# Fitting a small binder to the strands of a Tox-PAAR-like domain

An exposed β-strand poses an awkward chemical problem. Its backbone needs hydrogen-bond partners, while the side chains around it can be greasy or charged within a very short distance. A binder has to accommodate all of them in a single pose. Here the target was a Tox-PAAR-like domain-containing protein from Gammaproteobacteria, and the binder was a 71-residue miniprotein.

Target sequence: MAAADTSGSNVVINGRTAVHADSGGTLNTVDICKTKRGKKCRAVVYNNVAKSGDTANAAGTVFIEGNPACHKSADFARSKGDEPAKCGGGVRSGTIKQKAEFITASNNVFIEGKPAVRQMDLMVSNNRNTPPMPLMQAGAGKPPEVNLIDSQGVDEGEMPDGSDWDVAGDDLYMTRGRFGRQEA

Starting binder: MRMQIKKQGGRIFIVVDDDIEKKLKEKGMSEEELEELLRKNGGEVFAEDDDVIVVESTNKEVANLVYDIFR

Folding the sequences together gives this model.
Amino acid sequence: MAAADTSGSNVVINGRTAVHADSGGTLNTVDICKTKRGKKCRAVVYNNVAKSGDTANAAGTVFIEGNPACHKSADFARSKGDEPAKCGGGVRSGTIKQKAEFITASNNVFIEGKPAVRQMDLMVSNNRNTPPMPLMQAGAGKPPEVNLIDSQGVDEGEMPDGSDWDVAGDDLYMTRGRFGRQEA
Amino acid sequence: MRMQIKKQGGRIFIVVDDDIEKKLKEKGMSEEELEELLRKNGGEVFAEDDDVIVVESTNKEVANLVYDIFR
């Protein structure tokens, strides 16, 4: 089975794809870290990359495409790019290569009581050493013009209704399968 | 003094690599006074220790203020 990097999540939250280990999310941040230059530790600007493939602390009971779904308390357990900064690490965090965390999330869709996270939610990296940047991953793509009922899945009891501030319709849908909890 | 400016996400980050504590003492300026001066001009201290300060802003002109403080 080949791991395809070409598709985003099959679940859409508020018009943006949900995050999980195979959602293809990449976070690119400015990571200012102290680095040895001669006899001194000097500030150097690095390009830090964290990826959804390193997801940790995601949902225990909710799965998307077979992966635990990310909510606001999930993280990407490590990042890359600042490895030479061993002379003090991040200017705020004192670390290198450390986790990326979400700072924004959905206002109205929750996973295990925590806000769900999505494409373009803001994250910080290397133990909060970086400024916030949006998580980039493939978007939902508009489906062919078809009846939107076909995109709601099979478990109506777990789908929100289609009100303007609810999580139904354009705010939450699945292109295939079913959104929700996976039974233990 | 070494000063770097990096733009990301509609913001700029002004990185000064110098003896920050010494420079502030020479000017008779406390860290609190520095922070307030920056804030009045649209800048915020993103990170600081004895030998590095990072200022974030959406206003490129804050870089001139930072340069004047630490030059």

All the structures and binding effects below were computed, and none was measured. At each step, a script changed the best design so far, called the parent, and the variant was compared with it.

## The edges of the binder's sheet

Step 1 was R2H, on the binder's first strand, where R2 hydrogen-bonded to the backbone of target A43. With R2H, the modelled complex seemed about as tightly bound. The variant had no reliable pose, however, so the tie said little about histidine. The parent stayed.

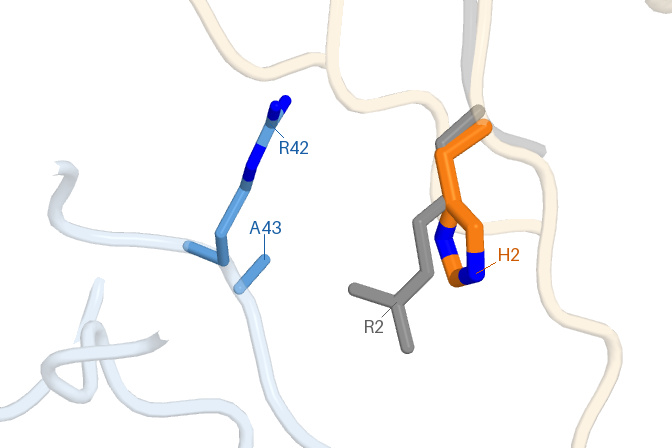
R2H beside target R42 and A43, with the old side chain gray, the new one orange and target residues blue, as in the other close-ups. Each close-up shows one of several predicted models, with close polar atoms joined by dashes; the description keeps to bonds found in a majority of the models.

Step 2 was E44Y/D49Y, on the third strand. E44 had no steady contact, and D49 formed a salt bridge with target K34. The variant's predicted affinity was far higher, and it became the parent. Y44 still lacked a partner and Y49 only grazed target V91 and R92, but the pose shifted. Binder Q4 gained packing and a hydrogen bond at target V45, and binder M3 reached target T175, while binder Q8 and A47 lost some contacts. The reseating may have mattered more than either ring's own contacts.

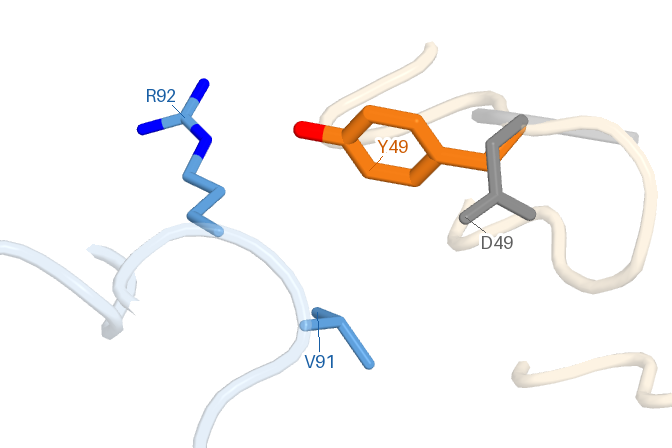
D49Y near target V91 and R92, with the old binder overlaid on the new pose.

## The aromatic patch

Step 3 was F13L/F46Y. F13, on the second strand, packed against target V30, P131 and M133. F46, on the third, lay against target R92, T130 and P131, and its backbone hydrogen-bonded to R92. The pair was predicted to be strongly unfavorable for binding and was dropped. No dependable pose emerged, and the two effects could not be separated.

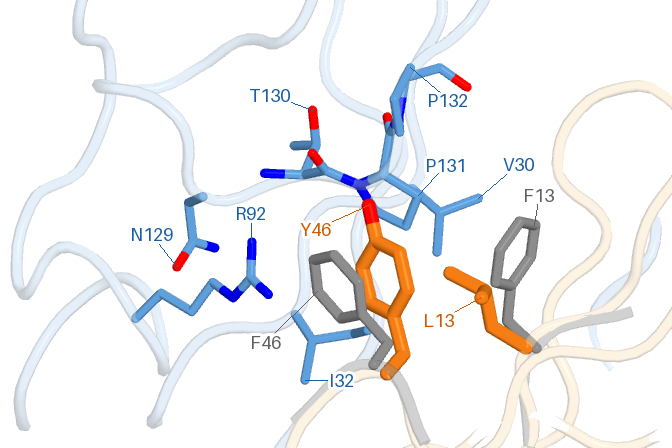
F13L/F46Y overlaid on the parent's pose, near target V30, R92 and P131.

Step 4 made F13L alone, at that same hydrophobic patch. Applied to the parent, it heavily disfavored binding in the model, again leaving no trustworthy pose. Leucine is greasy too, so the patch probably needed the reach and flat face of the ring. This change was enough for a large loss, leaving the effect of F46Y unknown.

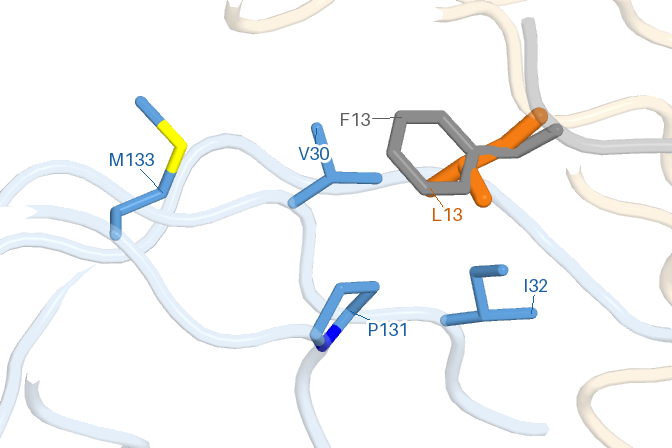
F13L among target V30, I32, P131 and M133.

## Around the target's K34 and R42

Step 5 was D17Q, on the second strand. D17 packed against target R42, formed a salt bridge with it and hydrogen-bonded to the backbone of target A43. The substitution sharply reduced predicted affinity, and the complex could not be placed with confidence. Glutamine both removes the charge and adds a carbon, so this step alone could not say which mattered.

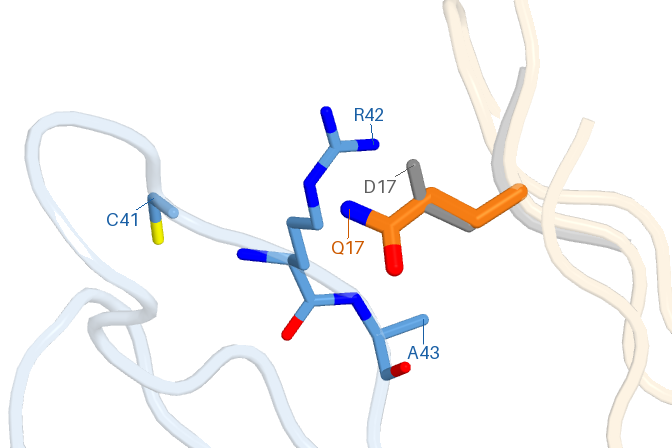
D17Q overlaid on the parent's pose, beside target C41, R42 and A43.

Step 6, D17W/D51W, replaced that aspartate along with D51, a loop residue salt-bridged to target K34. The prediction classed the variant as strongly affinity-reducing, with no credible pose. Bulky rings were plausibly a poor match for these polar sites, though neither could be blamed individually. The parent survived both steps.

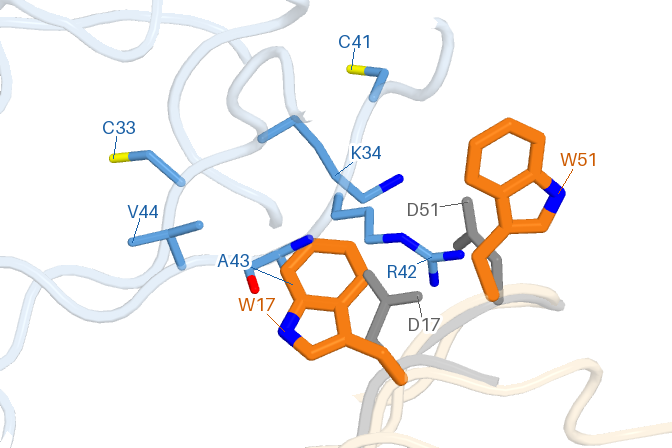
D17W/D51W overlaid on the parent's pose, near target K34, R42 and A43.

## The two sides of the target's P131 to P134 stretch

Step 7 was F46S/V54L. F46 covered target R92, T130 and P131, and V54, on the fourth strand, packed against target I32. With these changes, the modelled complex seemed much more loosely bound, and they were discarded. S46 held no steady contact, although L54 kept I32 and reached P131. The pose moved, and the first strand lost its hold on target Y173, M174 and T175. Removing the ring was a likely cause, but it was never tested alone.

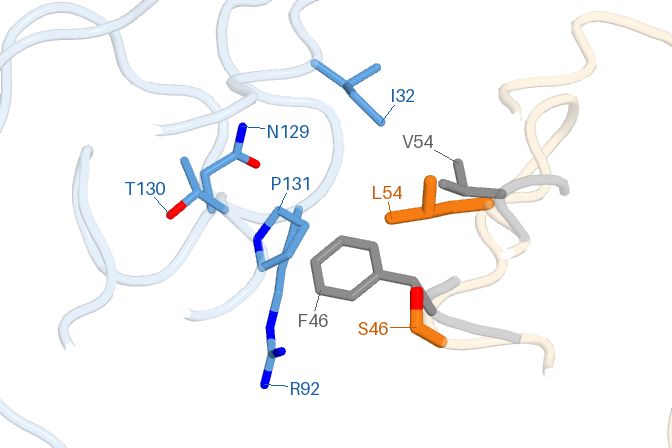
F46S/V54L with target I32, R92, T130 and P131.

Step 8 was G9M/E35R, in the loop after the first strand and in the second helix. Neither old residue had a steady contact. The variant's computed affinity was higher, making it the new parent. M9 packed against target M133 and P134, while R35 formed a salt bridge with target D150 and a hydrogen bond to the backbone of S151. In the shifted pose, binder R39 also paired with D150 and binder Y44 reached target L148, though contacts with target M174, T175 and F179 were lost. Added hydrophobic cover and better charge matching could both have helped.

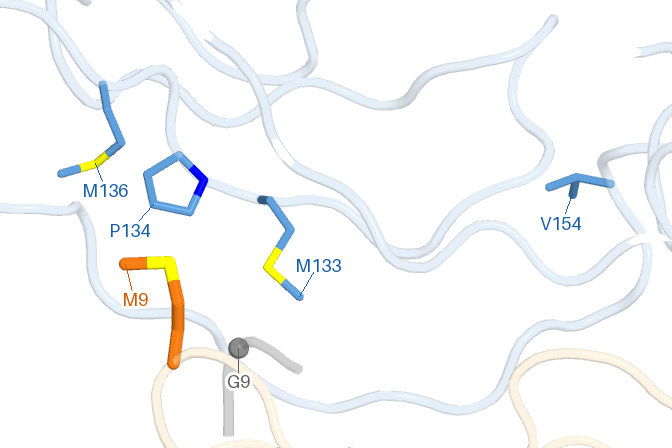
G9M with target M133, P134, M136 and V154.

## Back at the target's R42 and A43

Step 9 was D17N, revisiting the aspartate that paired with target R42 and bonded to A43. It was predicted to be roughly neutral for binding and was not kept. N17 gave up the salt bridge but retained the hydrogen bond and packed against A43, while binder Y49 gained a hydrogen bond to target V91. Set beside glutamine, admittedly tested on an earlier parent, this suggested that a short polar side chain mattered more than charge.

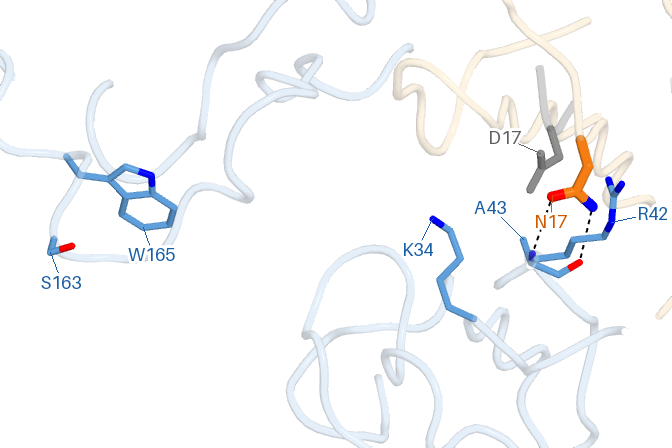
D17N near target K34, R42 and A43.

## The first strand and the turn beyond it

Step 10 was I5L, at a first-strand position with no steady contact in this parent. The change came out about binding-neutral in the model, so the parent stayed. L5 touched target M174, but the pose shifted and binder R39 stopped packing against target D150. One hydrophobic side chain apparently served about as well as the other.

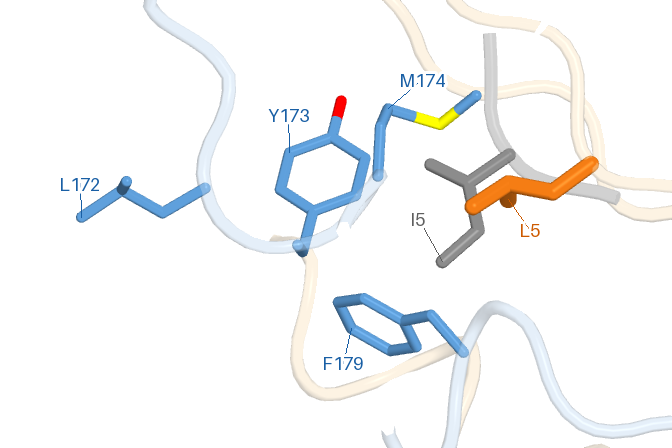
I5L near target L172, Y173, M174 and F179.

Step 11 was Q8L/Y44R. Q8 hydrogen-bonded to the backbone of target N28 and packed against V30 and M133, while Y44 rested on target L148 and I149. The substitutions greatly reduced predicted affinity and were dropped. L8 touched N28, T29 and M133 but could not supply the hydrogen bond, and R44 found no steady partner. Binder Y49 gained a bond to target N129 in the altered pose, but binder R11 and F13 lost contacts along target P131 to M133. Either change could have unseated the binder.

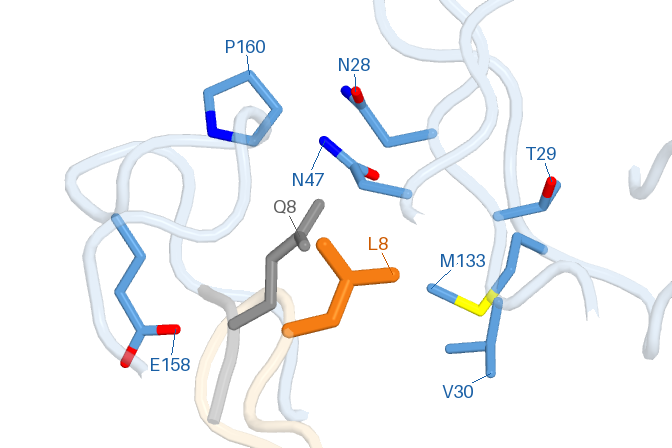
Q8L near target N28, T29, V30 and M133.

Step 12 was K6N. K6 lay across target V30 and V45 and hydrogen-bonded to N47. This variant was classed as strongly affinity-reducing in the prediction, and its pose was unresolved. Lysine offers a long carbon chain with a polar tip, and asparagine was probably too short to do both jobs.

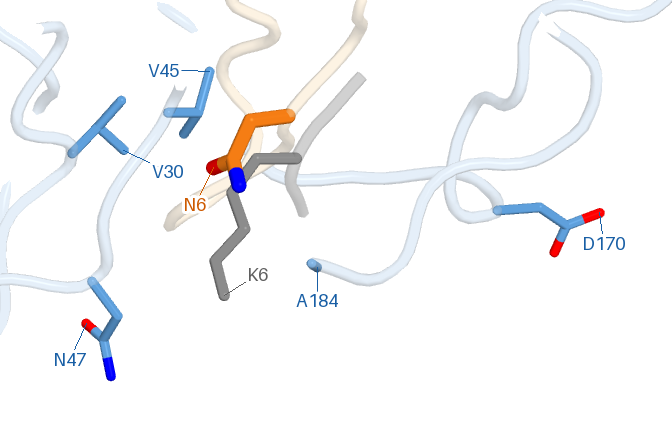
K6N with target V30, V45 and N47.

Step 13, I5D, returned to the isoleucine without a steady partner. With I5D, the modelled complex seemed far more loosely bound and had no reliable pose. The contacts did not explain this. Since leucine was tolerated, aspartate may have destabilized the binder's strand or put charge in greasy surroundings.

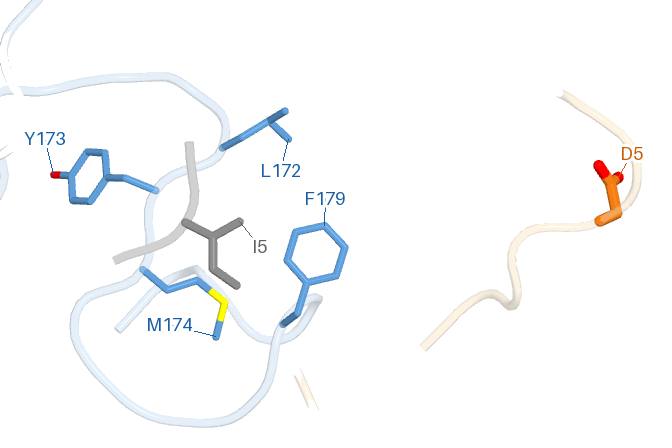
I5D overlaid on the parent's pose, near target L172, Y173 and M174.

Step 14 was K6E/Y44T, replacing the lysine across target V30, V45 and N47 and the tyrosine on target L148 and I149. Predicted affinity was much lower, with no convincing pose. That agreed with a need for lysine at position 6, although losing the tyrosine could also have contributed.

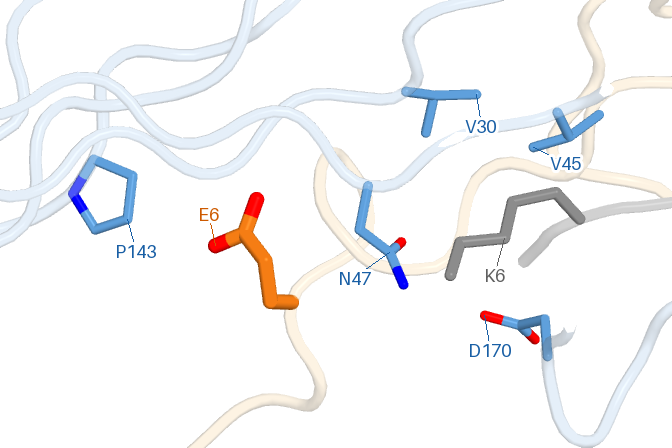
K6E overlaid on the parent's pose, near target V30, V45, N47 and D170.

Step 15 was R11K, just past the turn. R11 hydrogen-bonded to the backbone of target P132 and packed against M133. The change was predicted to be unfavorable for binding. K11 made no steady contact, and as the pose moved, binder R39 left target D150 and binder Y44 left target L148. Because the charge was preserved, arginine's broad, hydrogen-bonding head was probably what counted. None of steps 12 to 15 displaced the parent.

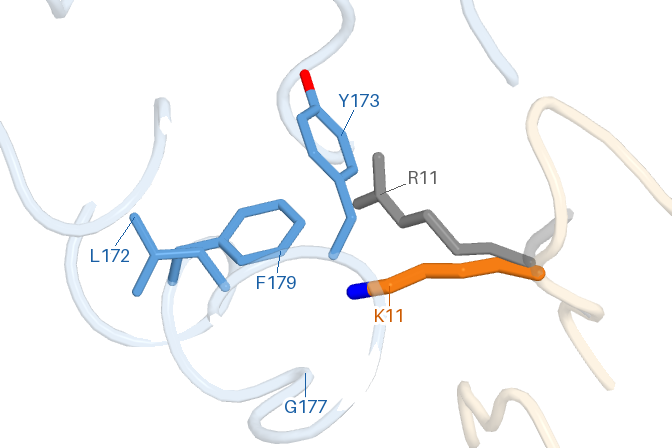
R11K with target L172, Y173, G177 and F179, with the old binder overlaid on the new pose.

## The rim of the interface

Step 16 was M3W, at a first-strand residue that no longer had a steady contact. Applied to the parent, it was about binding-neutral in the model and was not retained. The pose shifted, but W3 also found no lasting partner, so its extra surface apparently went unused.

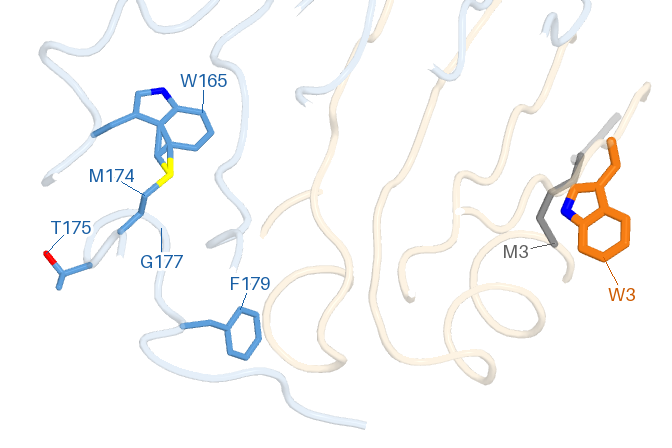
M3W near target W165, M174, T175 and F179.

Step 17 was E48Y, at a third-strand glutamate without a steady contact. The substitution enhanced predicted affinity and was kept. Y48 made no steady contact either, so any explanation was indirect: tyrosine suits β-strands and may have steadied this one.

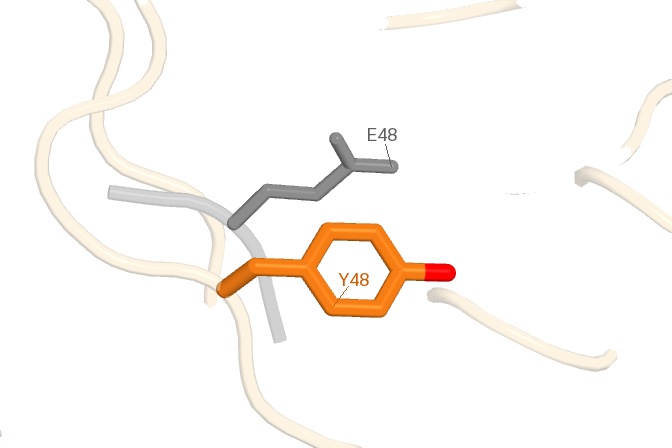
E48Y, with no target residue close enough to be drawn.

## What this target wants

The best design carried G9M/E35R/E44Y/E48Y/D49Y. It had a confidently modelled interface and was predicted to bind far better than the starting design.

Final binder: MRMQIKKQMGRIFIVVDDDIEKKLKEKGMSEEELRELLRKNGGYVFAYYDDVIVVESTNKEVANLVYDIFR

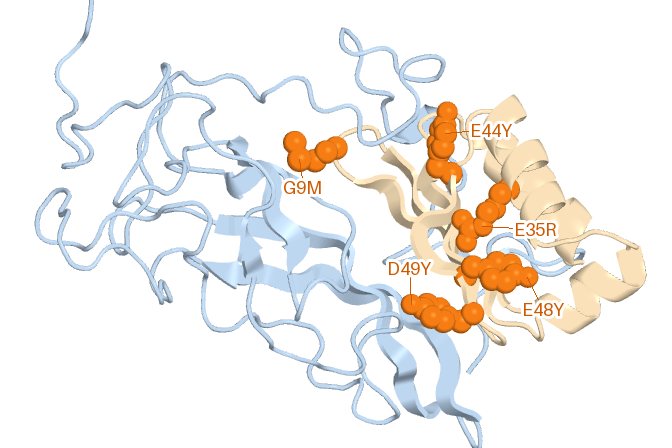
The final complex, with the target pale blue, the binder pale orange and the changed side chains as orange spheres.

The predictions favored an aromatic core, with binder F13 over target V30, P131 and M133 and, less cleanly tested, F46 against target R92, T130 and P131. Binder V15 and V54 covered target I32 alongside. Around that core, they favored long side chains with polar tips: binder K6 reaching target N47 and R11 reaching the P132 backbone. Binder Q4 and Q8 also bonded to target backbone, and D51 paired with target K34. Position 17 suited a short polar residue, D or N, and position 5 a hydrophobic one, I or L.

Tyrosine at binder position 48 helped without direct contact. Y44 and Y49 earned their places only as a pair, as did M9 and R35, and the final model no longer showed the salt bridges to target D150. The predictions argued against shrinking F13 or K6, swapping R11 for lysine, lengthening residue 17 or putting an acid at position 5.